Editing a nanobody against a Streptomyces DUF4440 protein

The target is a DUF4440 domain-containing protein from Streptomyces.

Target sequence: MTHSPTLPPAATPGEAPTVELAEAAWLEAMTAGPDPMRPLLHPECVVVHSPVGRIDGVDAFLEHTARMGRITEIEAFDVTVQRFDGVAIVSCLQEMHIVYIPDATPFVVQAAVTRVWVPDGDGWLLAHMQLARRQPPG

Starting nanobody sequence: QVQLQESGGGLVQAGGSLRLSCVASGRTEFISLMVWFRQAPGKERKFVAAIFKRTLLYAESVKGRFTISRDNAKNTVHLQMNSLKPEDTAVYYCHSRDFGRGGEYWGKGTQVTVSS

Computed backbone of the complex, before any changes:
Amino acid sequence: MTHSPTLPPAATPGEAPTVELAEAAWLEAMTAGPDPMRPLLHPECVVVHSPVGRIDGVDAFLEHTARMGRITEIEAFDVTVQRFDGVAIVSCLQEMHIVYIPDATPFVVQAAVTRVWVPDGDGWLLAHMQLARRQPPG
Amino acid sequence: QVQLQESGGGLVQAGGSLRLSCVASGRTEFISLMVWFRQAPGKERKFVAAIFKRTLLYAESVKGRFTISRDNAKNTVHLQMNSLKPEDTAVYYCHSRDFGRGGEYWGKGTQVTVSS
Repeated sequence: MTHSPTLPPAATPGEAPTVELAEAAWLEAMTAGPDPMRPLLHPECVVVHSPVGRIDGVDAFLEHTARMGRITEIEAFDVTVQRFDGVAIVSCLQEMHIVYIPDATPFVVQAAVTRVWVPDGDGWLLAHMQLARRQPPG
Repeated sequence: QVQLQESGGGLVQAGGSLRLSCVASGRTEFISLMVWFRQAPGKERKFVAAIFKRTLLYAESVKGRFTISRDNAKNTVHLQMNSLKPEDTAVYYCHSRDFGRGGEYWGKGTQVTVSS
């Protein structure tokens, strides 16, 4: 492949030298919206969106996020990071607060999440994410 | 501009404890991420722990021994370090990022020395 990717220079992802910082950048970007999310995504990123029943590439995922509403708060907990040759796998529980467009209806998504990060220069790009709806114990 | 100032370093015996603090001052309203890094002589800086809002992240080598916490009223982040080992010897740096404007901020560092 001789042509350059269409991605902008990786100012934010290239400045996250550990996968833990990439995770923090991702959570911030989710509350900021699709434009800040795009530089964190590998061009071939795949999102397995189990509750929606879709397997999305980058563009489809970001269009869905833009139409869905605004994420007002997100917390990750029980975070585990596994490191293998050339890849990091983050597993966590996640609580995400959404205000849906246009009715401003509040909604809380409870999920178990896997995010797979790959190195890119001095930083990390998100290459794969799966969300599975969970029912908290109790 | 944001200024970060670490304190609480020192010399401690293996198995002991220290509590580091990092006070942020200046235009701190855009700072939601606070990070501890450490650097042993001649080595690269390595991630230790981060706090992002209520999300806590730890390097595997410090899980269960170190605890990061934040006092938003004082713009201060703490690193409680228990069960210290000689390999924890390093200069500990406080770090923050302004995700909106892309700025990076580093403290001057505080030395932690753990004797065997």

Every structure and outcome here reflects a computed picture of the interface, and none comes from a laboratory measurement.

What does R54->S, in the binder's CDR2, do to the starting design? The candidate scores far below it. Arginine forms salt bridges with target E73 and E75, whereas with serine the binder cannot be placed reliably. A short, neutral side chain probably lacks the reach and charge this acidic strand calls for, and the start remains the working design.

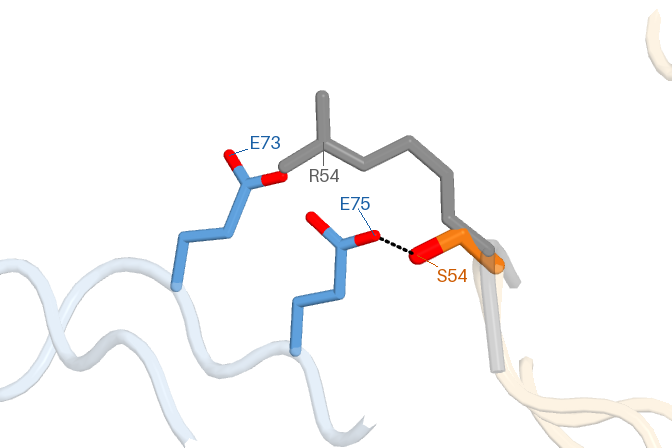
R54->S is shown near target E73 and E75, with the old side chain gray, the new one orange and the target's residues blue. Dashes in these pictures mark polar contacts in a single prediction; a bond that most other predictions lack is treated as absent in the text.

How does F99->M/E104->H in CDR3 fare? Predicted affinity decreases sharply. Binder F99 rests against target A24, A25 and E28, while binder E104 lies near the like charge of target E15. Removing that repulsion might seem helpful, but the candidate has no dependable pose, and the two edits cannot be judged separately. Neither is kept.

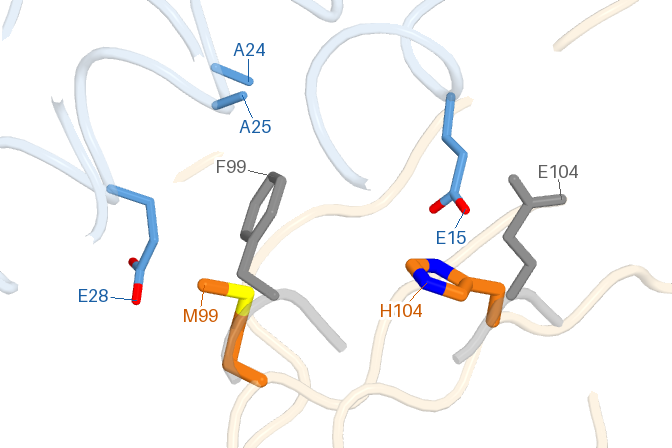
F99->M/E104->H is laid onto the earlier design's pose, beside target E15, A24, A25 and E28.

What follows from F52->L in CDR2? The modelled interaction gets much stronger, and this becomes the working design. Phenylalanine touches target A24, L27 and E28; leucine keeps only the nonpolar A24 and L27. The pose shifts, and binder K53 loses its salt bridge to target E28. Leucine may let the binder settle more comfortably on this helix, though lost contacts alone do not explain the gain.

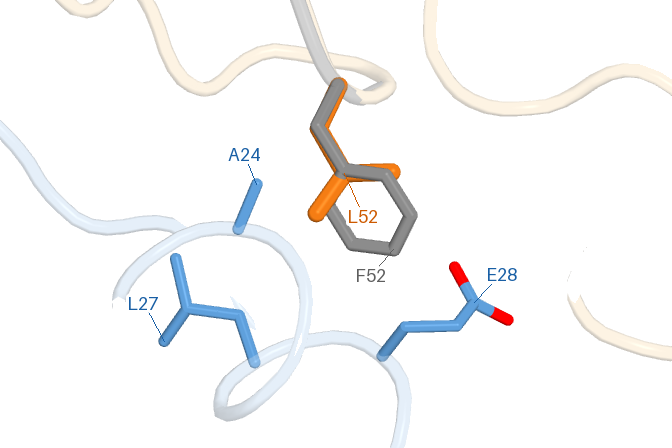
F52->L appears with target A24, L27 and E28, the old binder laid onto the new pose.

With L52 in place, where does the CDR3 edit F99->L rank? It ranks lower and is dropped. The ring meets target A25 and E28 in the working design, but leucine reaches only E28. As the pose moves, binder L52 loses target L27 and binder R45 picks up target L7. The cost may lie in this wider rearrangement.

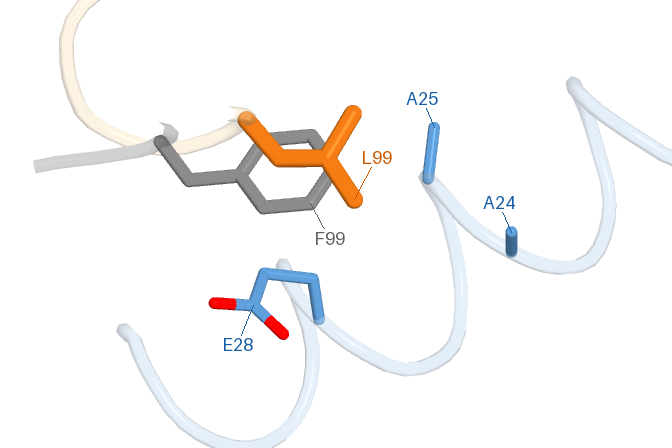
F99->L is shown with target A24, A25 and E28.

How does the binder respond to Y58->I in CDR2? Predicted affinity increases, and I58 joins the working design. Tyrosine only grazes target E20, and isoleucine makes no lasting contact with the target. The contacts leave the improvement unexplained, although an indirect effect on the shape of CDR2 is possible.

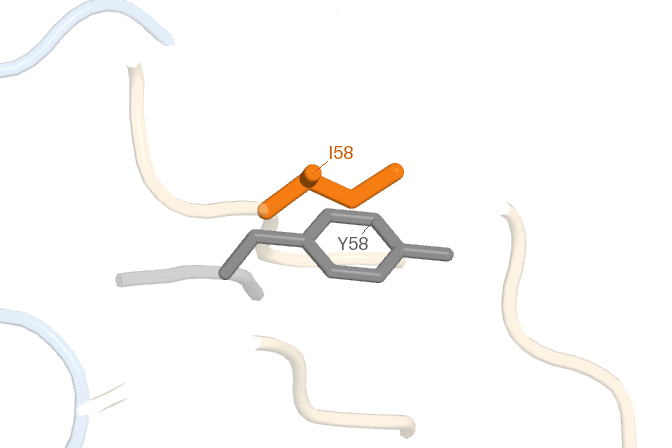
Y58->I is shown with no target residue close enough to be drawn.

What is the effect of G102->F in CDR3? The edit is predicted to weaken binding, so glycine stays. Neither residue holds a steady contact with the target. Glycine allows backbone shapes that other residues resist, so the ring may restrict the loop while adding nothing to the interface.

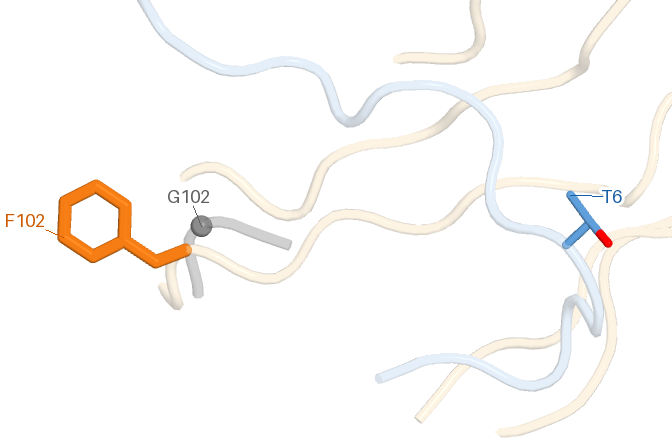
G102->F is shown with target T6.

Where does F99->K in CDR3 leave the candidate? It scores about level with the working design, which keeps F99. Phenylalanine now lies across target A24, A25 and E28, whereas lysine touches only E28. The pose shifts and brings binder L52 against target E28 too, perhaps offsetting the lost alanine contacts. A positive charge beside this glutamate brings no evident benefit.

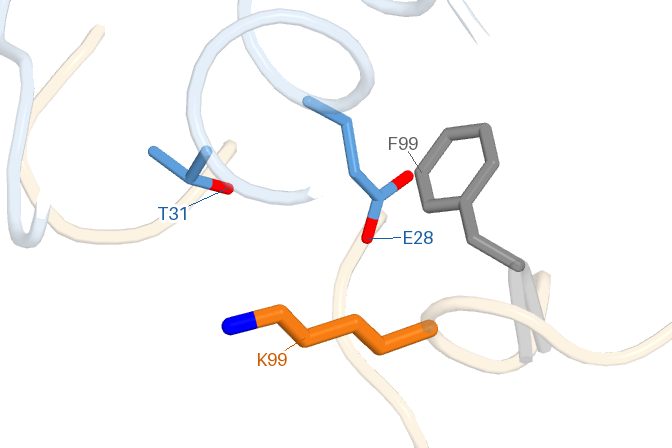
F99->K appears with target E28 and T31, the old binder laid onto the new pose.

What happens with L57->E in CDR2? The modelled interaction gets far weaker, and the edit is discarded. Leucine sits against target E20, A24 and V79, while the glutamate version finds no trustworthy placement. The likely trouble is a negative charge next to target E20, in a spot otherwise suited to a nonpolar side chain.

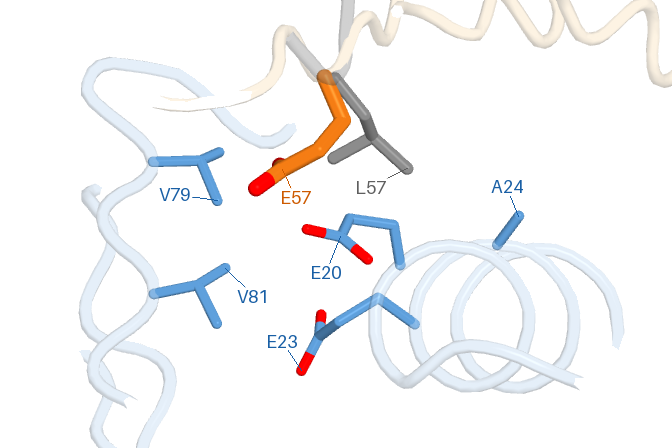
L57->E is laid onto the earlier design's pose, among target E20, E23, A24, V79 and V81.

How does K53->T, also in CDR2, compare with the working design? It ranks far lower, so lysine stays. Binder K53 only brushes target E28 and T31, yet with threonine the pose becomes uncertain. Such light contacts do not account for so large a loss. Lysine's charge may matter near this acidic surface, or branched threonine may disturb the loop.

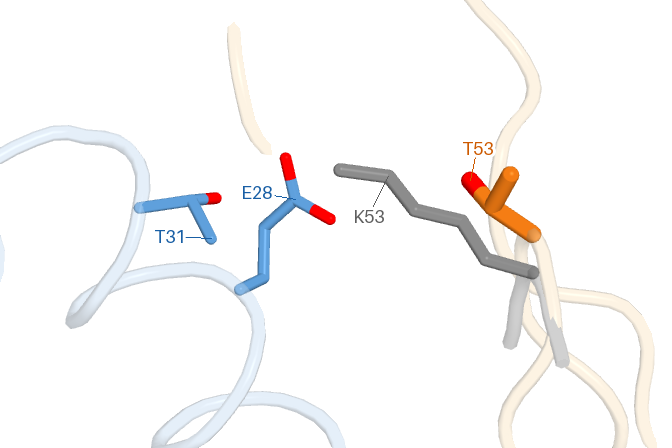
K53->T is laid onto the earlier design's pose, near target E28 and T31.

What comes of R54->N/E104->V, spanning CDR2 and CDR3? The pair is predicted to weaken binding greatly and is not kept. Binder R54 now forms salt bridges with target E75 and E95, and binder E104 still lies near target E15. The candidate has no reliable pose. Losing arginine is a plausible cause, given the earlier serine result, but valine may contribute.

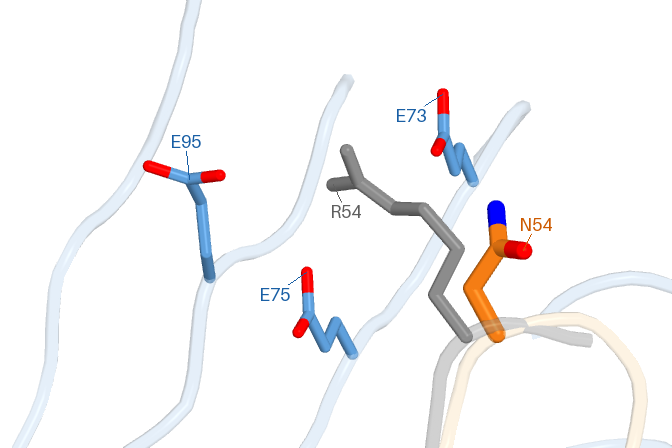
R54->N is shown with target E73, E75 and E95.

How does S32->G in CDR1 score? It scores below the working design, which retains serine. Binder S32 makes glancing contact with target E28, and glycine has no steady partner, although binder W106 gains a contact with target L7. Losing the hydroxyl or loosening the loop could be responsible, but the evidence is thin.

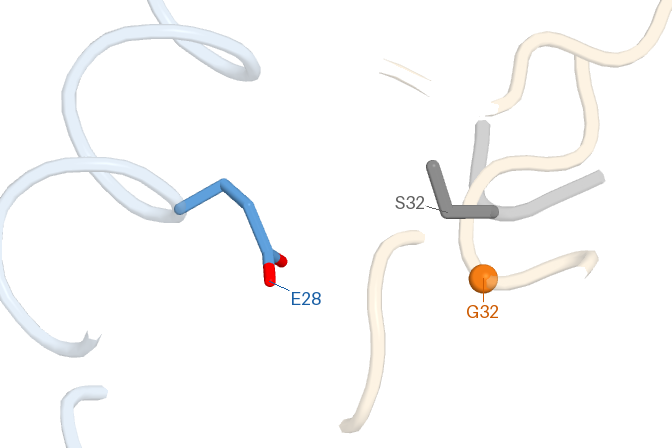
S32->G is shown with target E28.

What does L52->W/L57->Y in CDR2 bring? The candidate ranks higher, and both edits enter the working design. Tryptophan keeps target A24 and L27, adds I74 and E28, and forms a hydrogen bond to E28. Tyrosine keeps target E20, A24 and V79 and adds E23. Broad rings with polar groups plausibly suit this mix of nonpolar and acidic residues, though neither edit can be credited alone.

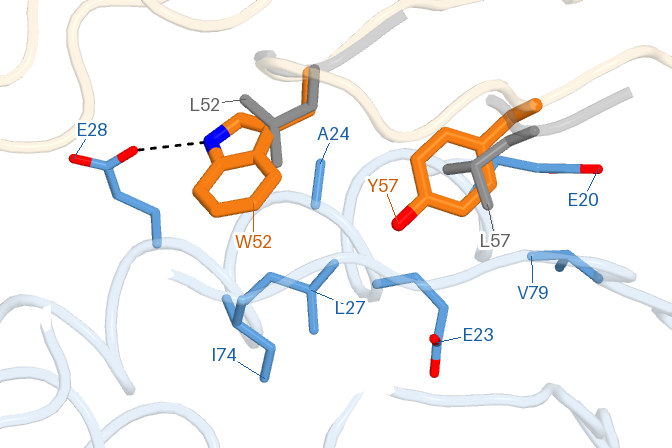
L52->W/L57->Y is shown with target E20, E23, A24, L27, E28, I74 and V79.

How does R97->D/F99->Y in CDR3 turn out? Predicted affinity decreases steeply, and both edits are set aside. Binder R97 skims target A16, P17 and L21, and binder F99 covers target A24, A25 and E28. No convincing arrangement emerges for the candidate. Reversing a positive charge near an acidic target is the likelier culprit, but that edit is not tested alone.

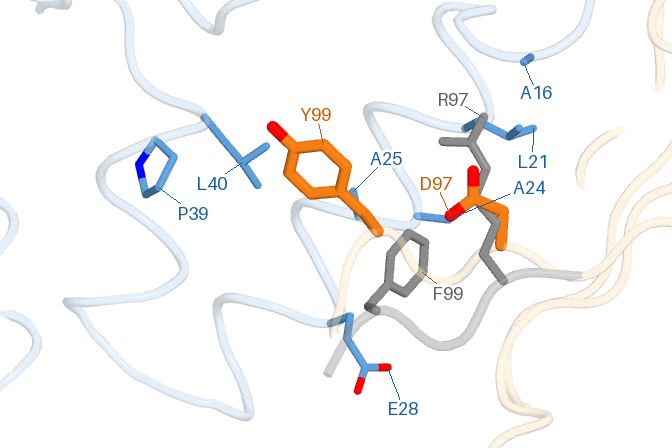
R97->D/F99->Y is laid onto the earlier design's pose, with target A16, L21, A24, A25, E28, P39 and L40.

What is the result of T55->I in CDR2? The candidate scores far below the working design, so threonine remains. Binder T55 nestles against target L27 and A76 and forms a hydrogen bond to the A76 backbone. With isoleucine, the binder's position is unresolved. The larger side chain has no hydroxyl, so it probably crowds the site while forfeiting that bond.

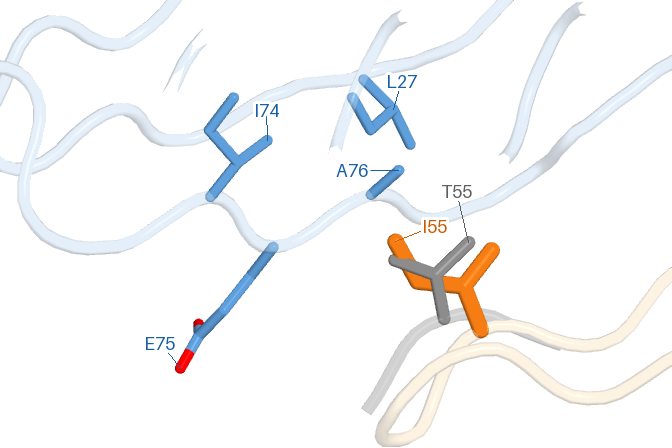
T55->I is shown with target L27, I74, E75 and A76.

Where does Y57->I/F99->Y, in CDR2 and CDR3, rank? It ranks about the same and is not carried forward. Isoleucine keeps target E20 and V79 but gives up E23 and A24, while binder Y99 preserves phenylalanine's contacts. In the shifted pose, binder F47 loses target T18 and L21, and binder W52 loses target A24. Binder F37 gains target T18, and binder E60 forms a hydrogen bond to the target's V81 backbone, so gains may balance losses.

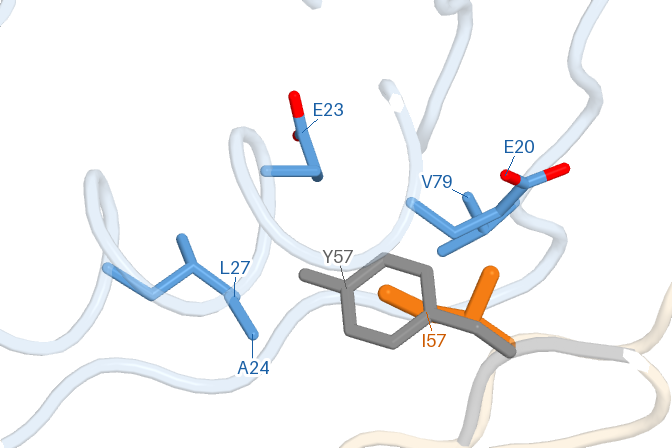
Y57->I is shown with target E20, E23, A24, L27 and V79.

What does F99->L in CDR3 do now that the binder carries W52, Y57 and I58? Predicted affinity is essentially unchanged, and F99 stays. This time leucine keeps the ring's contacts with target A24, A25 and E28, although binder S32 loses a hydrogen bond to target E28. The contrast with the earlier leucine candidate suggests that this edit's effect depends on the surrounding interface.

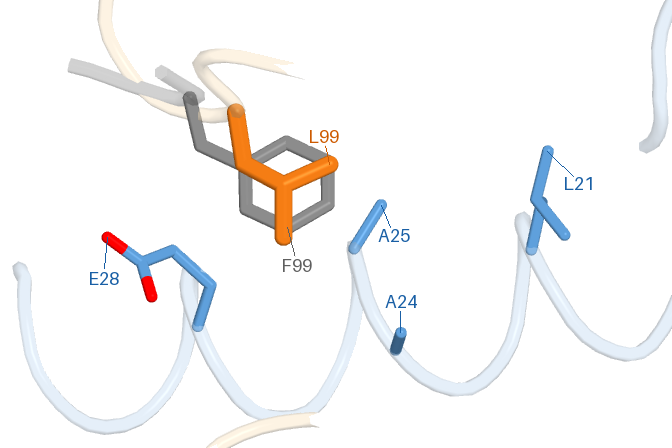
F99->L is shown with target L21, A24, A25 and E28.

The best design overall carries F52->W/L57->Y/Y58->I and ranks far higher than the start.

Final nanobody sequence: QVQLQESGGGLVQAGGSLRLSCVASGRTEFISLMVWFRQAPGKERKFVAAIWKRTLYIAESVKGRFTISRDNAKNTVHLQMNSLKPEDTAVYYCHSRDFGRGGEYWGKGTQVTVSS

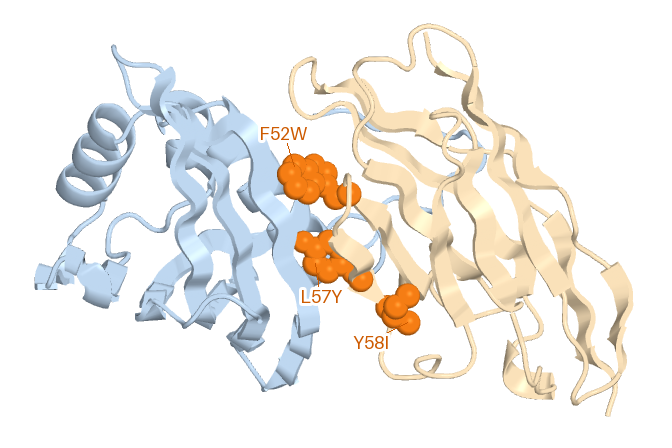
The whole final complex is shown with the target pale blue, the binder pale orange and the side chains that differ from the start as orange spheres.

The predictions favor a binder that covers the target's helix from E20 to E28 and grips the neighboring strand. In CDR2, that means hydrophobic side chains at 52 and 57, with tryptophan and tyrosine together outranking a pair of leucines. It also means threonine at 55 for the target's A76 backbone and arginine at 54 for target E75. Binder K53, I58 and G102 are preferred to the alternatives tried despite little direct contact, and binder S32 ends up hydrogen bonded to target E28.

Binder F99 covers target A24, A25 and E28, but the position tolerates leucine, lysine or tyrosine in some settings. Nonpolar binder residues L33, V35, F37 and F47 also meet the helix, binder K63 bonds to the target's V79 backbone, and binder R45, Y93 and W106 touch the target's loop at L7 and P8; none of these is tested by an edit.

The predictions argue against a negative charge at binder position 57, removing the positive charge at 53 or 54, and a larger nonpolar side chain at 55. They also cast doubt on R97->D and on replacing binder E104, although those edits appear only in pairs.